The starting design is an antibody Fv modelled against NrdH-redoxin. Its heavy chain lies along a helix of the target and the loops beside it, while its light chain covers the start of another helix. All structures and outcomes here are computed predictions, and none has been tested by experiment.

Target sequence: MRLIRFVLGRIILLVNWLTLPKGLERSEEAQRVVDEKLQDYRLYELTACPFCVRVRRECVRLSLPITRCNVSDPAVKAELEAGGGQFQVPCLRIARADDADEWLYESAEIVAYLRQQFLPQDMASSS

Starting design: VH: EVKLLESGPGLVAPSESLSITCTISGFPHYARRVSWIRQPPGKGLEWLGVIYSINVTNFNSLFKSRLSITRDNSKSQVFLEMDSLQTDDTAMYYCAKGDGKESLAYWGQGTSVTVSS VL: EIVMTQSPKFMSTSIGDRVNITCKATQNVEEFVTWYQQKPGQSPQALIFLASKRFTGVPARFTGSGSGTDFTLTINNVKSEDLADYFCLQDEDMPLTFGSGTKLEIK

Structure prediction before any mutation:
């Protein structure tokens, strides 16, 4: 039996997030560079987790179509626990070319990292 | 179990600098953000600033010009530096971090700093 | 910055009473409020996260409610060990800001 009121509240929040005005505008070429860079990123999350919503909202603001891995899937949960060391969401997995992947926990950490990597004042050099 | 321990000078003369070390031990969650908070005697809590695992910092604007926060992940330590201390900087200084619920759930016992001539 | 206005500043109550402590934010902080208890001579201890969820080991007589700008910590059936300072913290936006605190005294 489903928790109808809770689920409906979370669905409404998700719809409002998805209908927000488009975020940061970049040239098509600059956005392509960003999208290619994002291939190294995975966001482990739960749809209704408030901290996960905080990260997803920041991704919208920064125009980052990040790949989301929902930990309600047991295989995804096991992957997070094995790689990151604990079952906690949100977690950002960052692939490293010549090193083990980095697993960054906590929504505030993830938002700070994404801003450091993708904010416009730095993005002028990456476009 | 995560534990935090502040280590500082105790007594500081006016106009001099403060240096406090926060040592973090326990399960390896030490890569997460660490905040510094102070509490003057008989008063409330003042958030001073934060350092993230990626070395990005944010400071309370009231202290920004005098404050520096750095970390050494190899030693699981975070450092607070504050310049030009005055007597109203007398307080208990705490470091604090989250427990996965992103609240400041783990607090050190605090270190007392007295600024006196 | 977001100001957290906490009230009352002082409260004197009897064992068994119900106590309400409020925090009001100057801006929407959604659910990102944490409540703390600080007993005399101790570091703050977290009670409630995400406005309404208890940390492990926190007695059920402590409850949190609210979202957006108005938040309440309720202590039901006050006990002598509840003598402490209580405060809220918002963690929606930097700088992090604390409420000014409520000193709870037990008659």
């Amino acid at each position: 039996m489903r928790l109808i009121r809770f689920v409906l509240g979370r669905i409404i929040l998700l719809v409002n997030w998805l209908t927000l005005p488009k975020g940061l505008e970049r040239s098509e070429e600059a956005q392509r560079v960003v999208d290619e860079k994002l291939q190294d990123y995975r966001l482990y999350e739960l749809t209704a987790c408030p901290f996960c919503v905080r990260v997803r909202r920041e991704c919208v603001r920064l125009s980052l179509p990040i790949t989301r891995c929902n930990v309600s899937d047991p295989a995804v949960k096991a992957e997070l626990e094995a790689g990151g060391g604990q079952f906690q969401v949100p977690c950002l997995r960052i692939a490293r070319a010549d090193d083990a992947d980095e697993w960054l926990y906590e929504s505030a950490e993830i938002v700070a990292y994404l801003r450091q990597q993708f904010l416009p004042q730095d993005m002028a050099s990456s476009s | 179990e995560v534990k935090l321990l502040e280590s500082g000078p105790g007594l500081v003369a006016p106009s001099e600098s403060l240096s406090i070390t926060c040592t973090i031990s326990g399960f390896p969650h030490y890569a997460r953000r660490v905040s510094w908070i102070r509490q003057p005697p008989g008063k409330g809590l003042e958030w001073l600033g934060v350092i993230y695992s990626i070395n990005v910092t944010n400071f309370n604007s009231l202290f920004k010009s005098r404050l520096s926060i750095t970390r050494d992940n190899s030693k699981s330590q975070v450092f607070l530096e504050m310049d030009s201390l005055q007597t109203d900087d007398t307080a208990m200084y705490y470091c604090a971090k989250g427990d996965g619920k992103e609240s400041l759930a783990y607090w050190g016992q605090g270190t007392s700093v007295t600024v006196s001539s | 910055e977001i100001v957290m206005t906490q009230s009352p500043k002082f409260m004197s109550t009897s064992i068994g009473d119900r106590v309400n402590i409020t925090c009001k934010a100057t801006q929407n902080v959604e659910e990102f409020v944490t409540w703390y208890q600080q007993k005399p001579g101790q570091s703050p201890q977290a009670l409630i996260f995400l406005a309404s969820k208890r940390f492990t080991g926190v007695p059920a007589r402590f409850t949190g409610s609210g979202s957006g700008t108005d938040f309440t910590l309720t202590i039901n059936n006050v006990k002598s060990e509840d003598l402490a300072d209580y405060f809220c913290l918002q963690d929606e936006d930097m700088p992090l800001t604390f409420g000014s605190g409520t000193k709870l005294e037990i008659k």

Residues are numbered sequentially along each chain. In CDR-H1, heavy-chain Arg32 and Arg33 reach the target's Gln88, Glu106, Ala108 and Glu109. CDR-H2 follows the target helix from Ala108 to Gln116, and heavy-chain Glu102 in CDR-H3 meets target residues Phe51 and Glu106 through Ala108. Light-chain Glu31, Phe32, Leu50 and Asp91 surround the target's Pro50, Phe51 and Arg54. This design is the initial running best, and each step mutates the running best and is compared with it.

The first step is heavy-chain Arg33Phe + light-chain Phe32Val, and predicted engagement of the target wanes sharply. Heavy-chain Phe33 rests on the target's Glu106, giving up arginine's contact with Ala108 and backbone hydrogen bond to Glu109. The smaller light-chain Val32 keeps target Phe51 but no longer reaches Arg54. The pose shifts, bringing heavy-chain Asp99 near the like-charged target Glu106. Either mutation could be responsible.

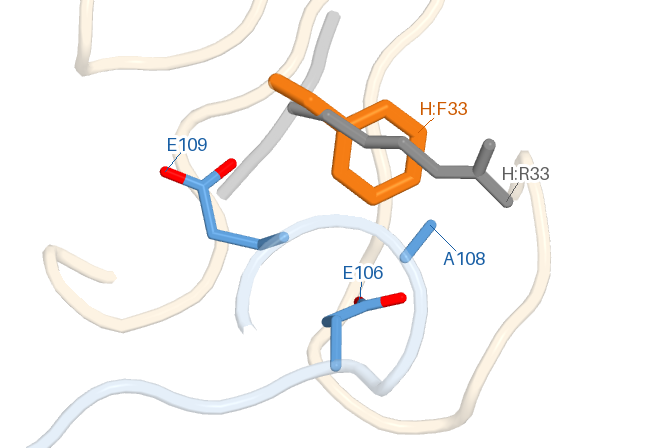
Heavy-chain Arg33Phe beside target Glu106, Ala108 and Glu109, with the old side chain gray, the new one orange and target residues blue. The close-ups each come from a single predicted structure, whose polar contacts are dashed; the text follows the consensus of the predictions, so the two can differ.

Heavy-chain Arg32Tyr seems to hurt predicted binding. Arginine hydrogen-bonds to the target's Gln88 and lies against Glu106, whereas tyrosine only grazes this area. Neighboring heavy-chain Arg33 also loses its hold on target Ala108 and Glu109. A flexible, positive side chain probably suits this acidic surface better than a rigid ring.

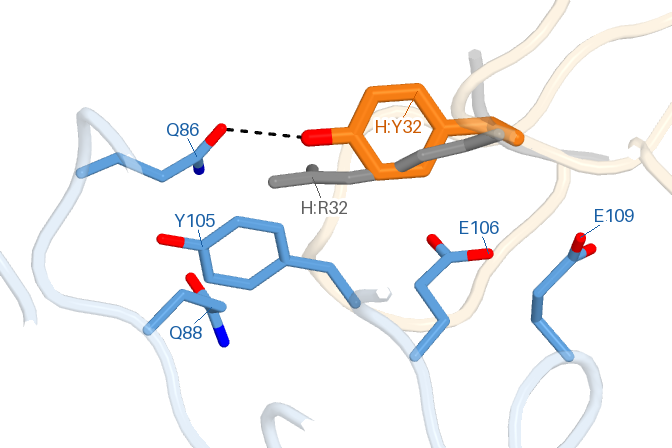
Heavy-chain Arg32Tyr with target Gln86, Gln88, Tyr105, Glu106 and Glu109.

The light-chain Asp91Ala form is predicted to grip the target far less tightly. Asp91, in CDR-L3, makes a backbone hydrogen bond to the target's Arg54, and with alanine the complex has no reliable placement. Alanine keeps the backbone atoms, so the loss suggests that the acidic side chain matters, perhaps by complementing the arginine or shaping the loop.

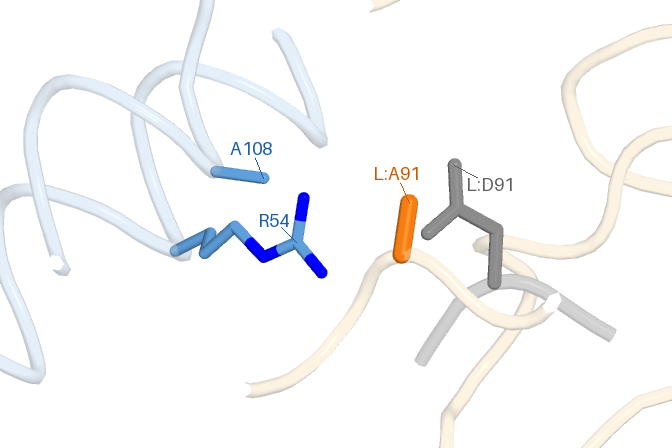
Light-chain Asp91Ala with target Arg54 and Ala108.

For heavy-chain Gly98Arg + light-chain Phe32Leu, the computed verdict is strongly unfavorable, and the pose becomes uncertain. Heavy-chain Gly98 only brushes the target's Glu106, but arginine adds considerable bulk at the base of CDR-H3. Leucine removes the flat ring that CDR-L1 laid against target Phe51 and Arg54. The two effects cannot be separated.

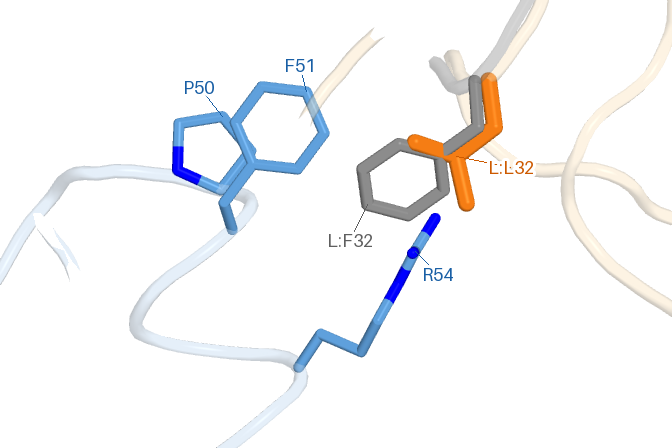
Light-chain Phe32Leu, overlaid on the earlier design's pose, with target Pro50, Phe51 and Arg54.

With heavy-chain Phe27Met, modelled engagement persists essentially unchanged. Neither side chain makes a lasting target contact from this CDR-H1 position, which may explain why the hydrophobic swap is tolerated. The starting design remains the running best.

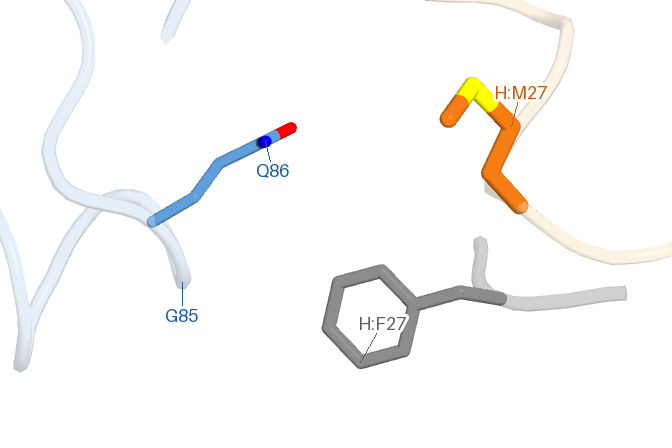
Heavy-chain Phe27Met with target Gly85 and Gln86.

Heavy-chain Tyr52Lys + light-chain Phe32Glu appears to hurt predicted binding badly, leaving no dependable pose. Heavy-chain Tyr52 had covered the target's Ala108, Glu109 and Ala112, and light-chain Phe32 its Phe51 and Arg54. Each new charge could in principle find an opposite charge there, but that likely cannot repay the loss of aromatic packing on both chains.

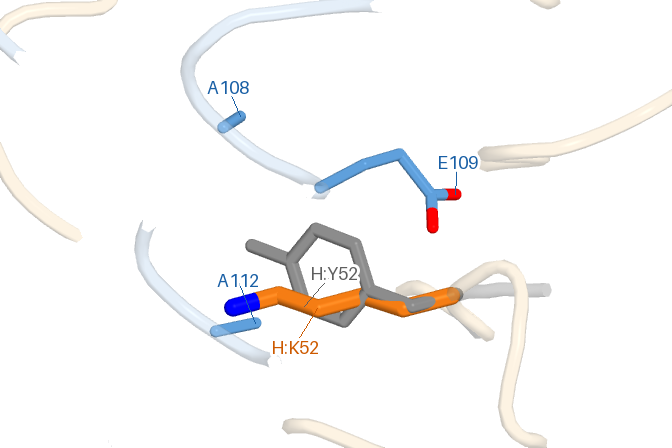
Heavy-chain Tyr52Lys, superimposed on the earlier design's pose, with target Ala108, Glu109 and Ala112.

The heavy-chain Arg33Ser + Lys101Gln form is expected to grip more tightly, and it becomes the running best. Ser33 trades arginine's contacts with target Ala108 and Glu109 for a hydrogen bond to Glu106. Gln101 settles against the target's Phe51 and Gln88, where lysine had only skimmed Phe51.

The pose shifts too. Heavy-chain Asp99 gains a backbone hydrogen bond to target Gln86, heavy-chain Gly100 pairs backbone to backbone with target Glu106, and light-chain Asp91 forms a salt bridge with target Arg54. These gains seem to outweigh contacts lost by heavy-chain Arg32 and Glu102, though the credit belongs to the two mutations jointly.

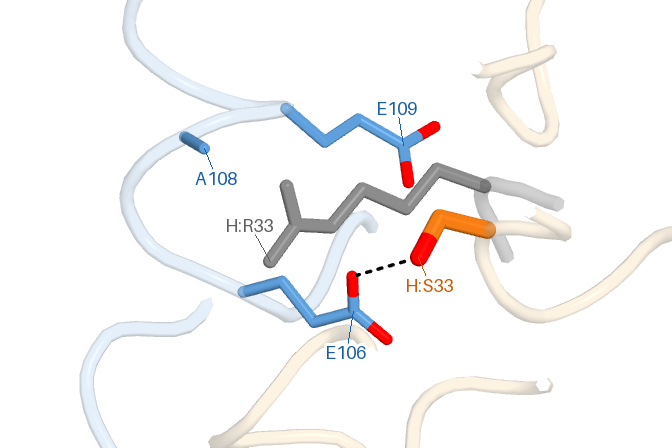
Heavy-chain Arg33Ser with target Glu106, Ala108 and Glu109.

Looking at heavy-chain Ser33Tyr, the predicted verdict is unfavorable. Tyrosine restores the contacts with target Ala108 and Glu109 that arginine once made, but serine's bond to Glu106 disappears. So do the new backbone bonds from heavy-chain Asp99 and Gly100 to target Gln86 and Glu106. Bulk here may keep CDR-H3 from seating in its preferred position.

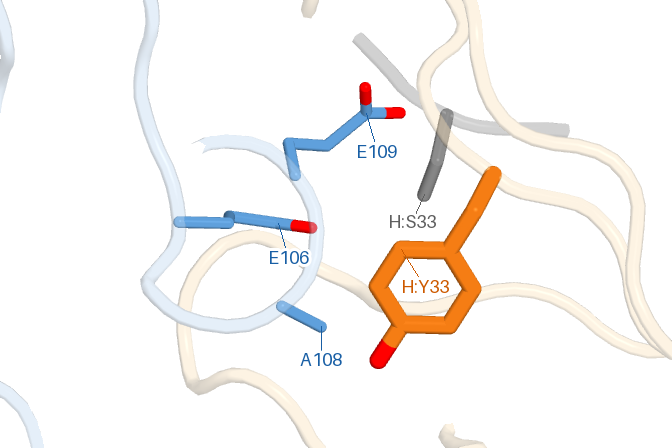
Heavy-chain Ser33Tyr with target Glu106, Ala108 and Glu109.

Computed engagement weakens with heavy-chain Ser53Asn. Serine holds the target's Glu109 through both its backbone and its hydroxyl, while asparagine keeps only the backbone bond. Heavy-chain Asp99 also lets go of target Gln86. The short hydroxyl probably fits the glutamate better than the longer amide does.

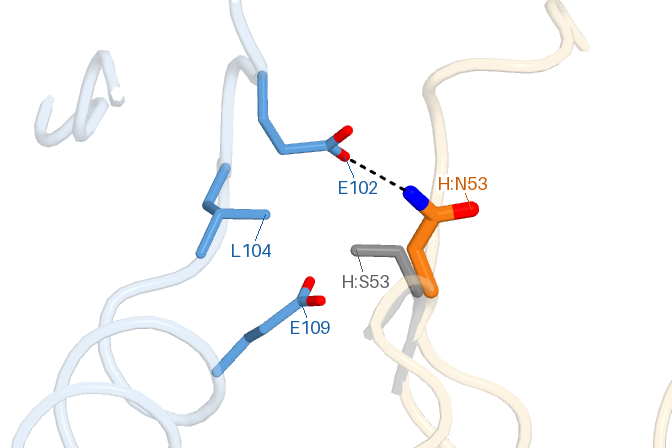
Heavy-chain Ser53Asn with the target's Glu102, Leu104 and Glu109.

Heavy-chain Gly100Asn + light-chain Asp91Glu looks harmful to predicted binding. Heavy-chain Asn100 loses glycine's backbone pairing with target Glu106 and merely grazes Gln88, while heavy-chain Gln101 comes away from target Phe51 and Gln88. Light-chain Glu91 keeps the backbone bond to target Arg54 but not the salt bridge, despite having the same charge. Either loss could account for the result.

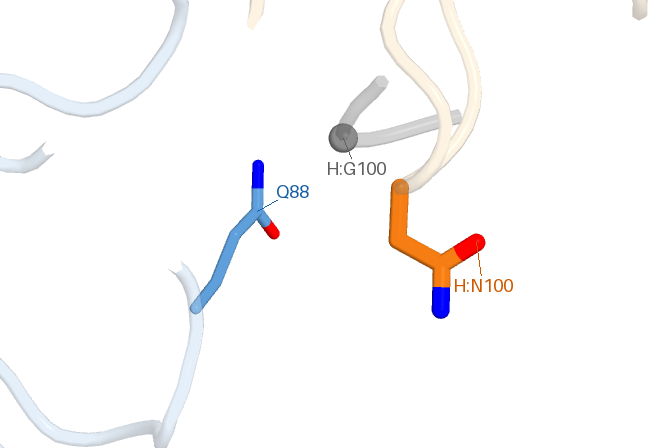
Heavy-chain Gly100Asn near target Gln88, with the old binder laid onto the new pose.

The heavy-chain Ile54Thr + Val56Leu form grips more tightly in the prediction and takes over as the running best. Thr54 keeps isoleucine's contact with target Leu104 and its backbone bond to Glu109, but gives up Tyr113. Leu56 lies against the target's Ala112 and Gln116, where valine scarcely reached Gln116. Leucine's longer reach along the helix is a plausible reason, although neither mutation is tested alone.

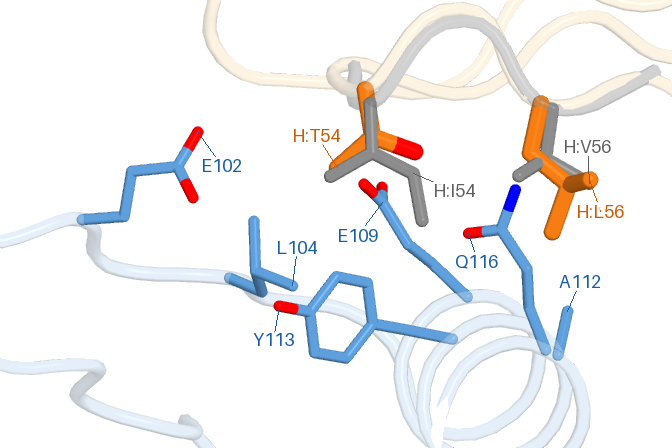
Heavy-chain Ile54Thr + Val56Leu with the target's Glu102, Leu104, Glu109, Ala112, Tyr113 and Gln116.

On heavy-chain Tyr52His + Gly100Arg, the modelled verdict is unfavorable. The smaller His52 still covers target Glu109 and Ala112 but misses Ala108. Arg100 forfeits glycine's backbone bonds to target Glu106 and only brushes Phe87 and Gln88. Heavy-chain Gln101 again loses its packing, as it did beside Asn100, hinting that a side chain at position 100 unsettles the loop.

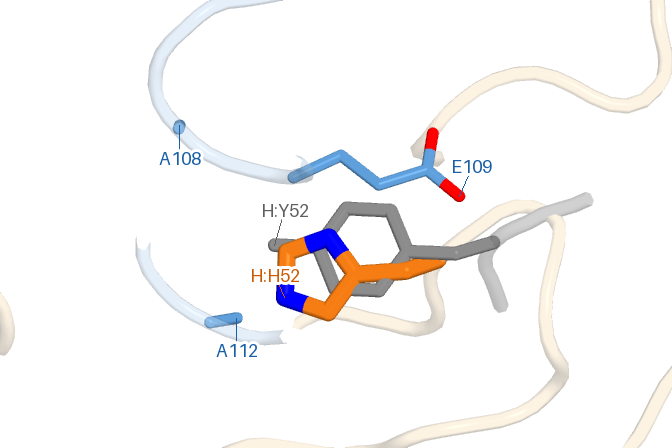
Heavy-chain Tyr52His with target Ala108, Glu109 and Ala112.

Predicted engagement falls steeply with heavy-chain Ser33Asp + Tyr52His, and no trustworthy pose emerges. Aspartate puts a negative charge where serine bonded to the target's Glu106, and histidine again shrinks the ring facing Ala108, Glu109 and Ala112. His52 still allowed a pose in the previous step, so charge repulsion is a reasonable suspect, though unproven.

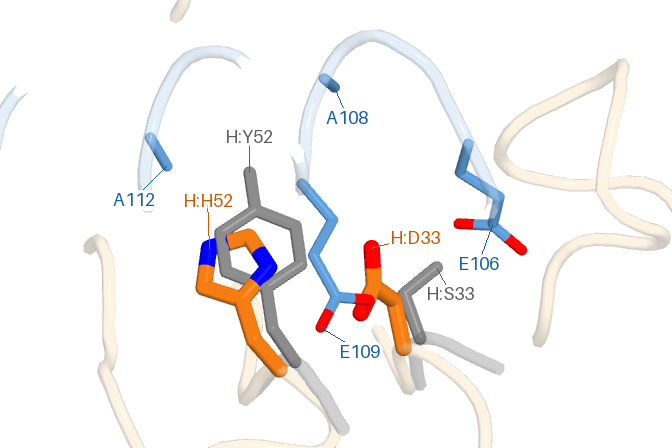
Heavy-chain Ser33Asp + Tyr52His, placed on the earlier design's pose, with target Glu106, Ala108, Glu109 and Ala112.

Heavy-chain Glu102Phe seems to help predicted binding, giving a new running best. The contacts do not explain why: glutamate rested on the target's Phe51, while phenylalanine makes only glancing contact with Glu106. One possibility is that removing a negative charge near this acidic part of the target matters more than the ring itself.

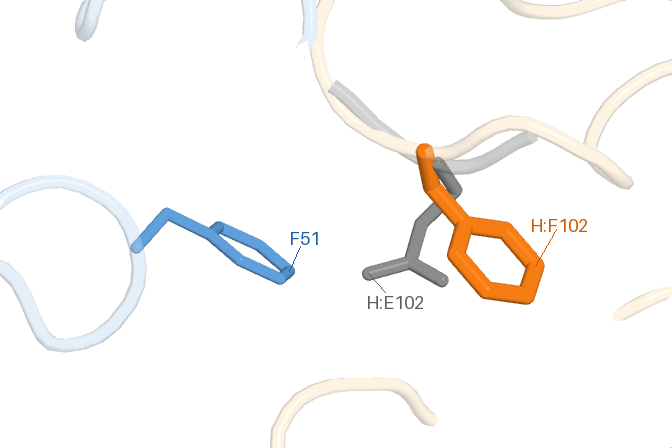
Heavy-chain Glu102Phe with target Phe51.

The heavy-chain Ser103Ala form is predicted to grip about as tightly as the running best. Both side chains sit at the fringe of the target's Glu106, so the hydroxyl apparently adds little. The mutation is not carried forward.

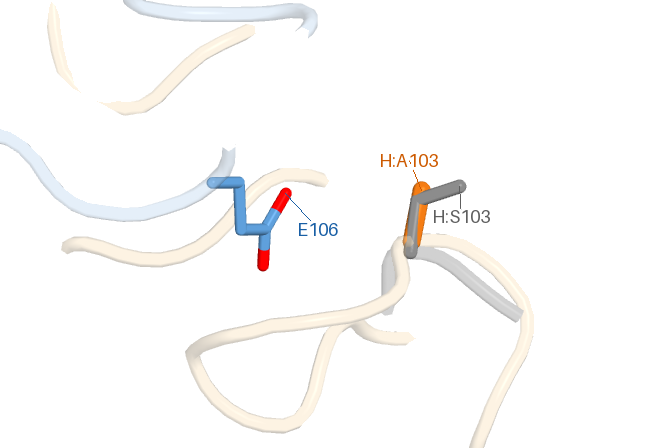
Heavy-chain Ser103Ala with target Glu106.

The best design overall carries heavy-chain Arg33Ser + Ile54Thr + Val56Leu + Lys101Gln + Glu102Phe, with the light chain unchanged. It is predicted to bind far better than the starting design, and its interface is modelled with confidence.

Final design: VH: EVKLLESGPGLVAPSESLSITCTISGFPHYARSVSWIRQPPGKGLEWLGVIYSTNLTNFNSLFKSRLSITRDNSKSQVFLEMDSLQTDDTAMYYCAKGDGQFSLAYWGQGTSVTVSS VL: EIVMTQSPKFMSTSIGDRVNITCKATQNVEEFVTWYQQKPGQSPQALIFLASKRFTGVPARFTGSGSGTDFTLTINNVKSEDLADYFCLQDEDMPLTFGSGTKLEIK

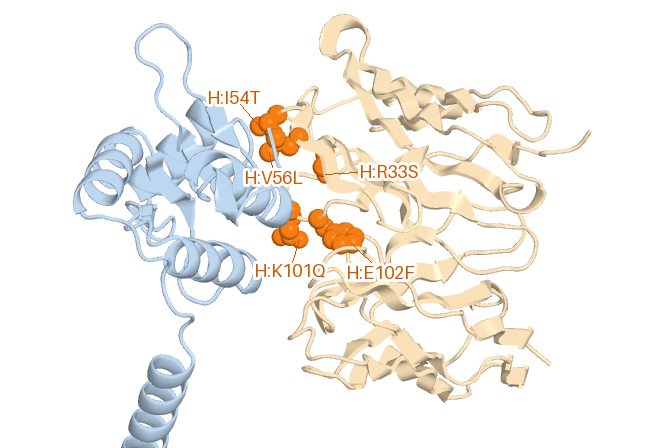
The whole final complex, with the target pale blue, the binder pale orange and the side chains that differ from the start as orange spheres.

Against this target, the predictions favor small, uncharged hydrogen-bonding residues facing Glu106 and Glu109. Heavy-chain Ser33 and Ser53 supply hydroxyls, and heavy-chain Gly100 offers its backbone to Glu106. Heavy-chain Arg32 is preferred over tyrosine and ends up against the target's Gln86 and Tyr105. Along the target helix from Ala108 to Gln116, the favored cover is an aromatic at heavy-chain Tyr52 and a longer aliphatic at Leu56, the latter accompanied by Thr54.

Around the target's Pro50, Phe51 and Arg54, the best design uses light-chain Phe32, Phe49 and Leu50 for hydrophobic packing, heavy-chain Gln101 for neutral contact, and the short acid of light-chain Asp91 for the salt bridge. The predictions argue against bulk at heavy-chain position 33, a longer side chain at 53, negative charge at 33 or 102, and removal of the light-chain acid at 91. Replacing heavy-chain Tyr52, heavy-chain Gly100 or light-chain Phe32 also fares worse every time, though always alongside another mutation, so those preferences are less certain.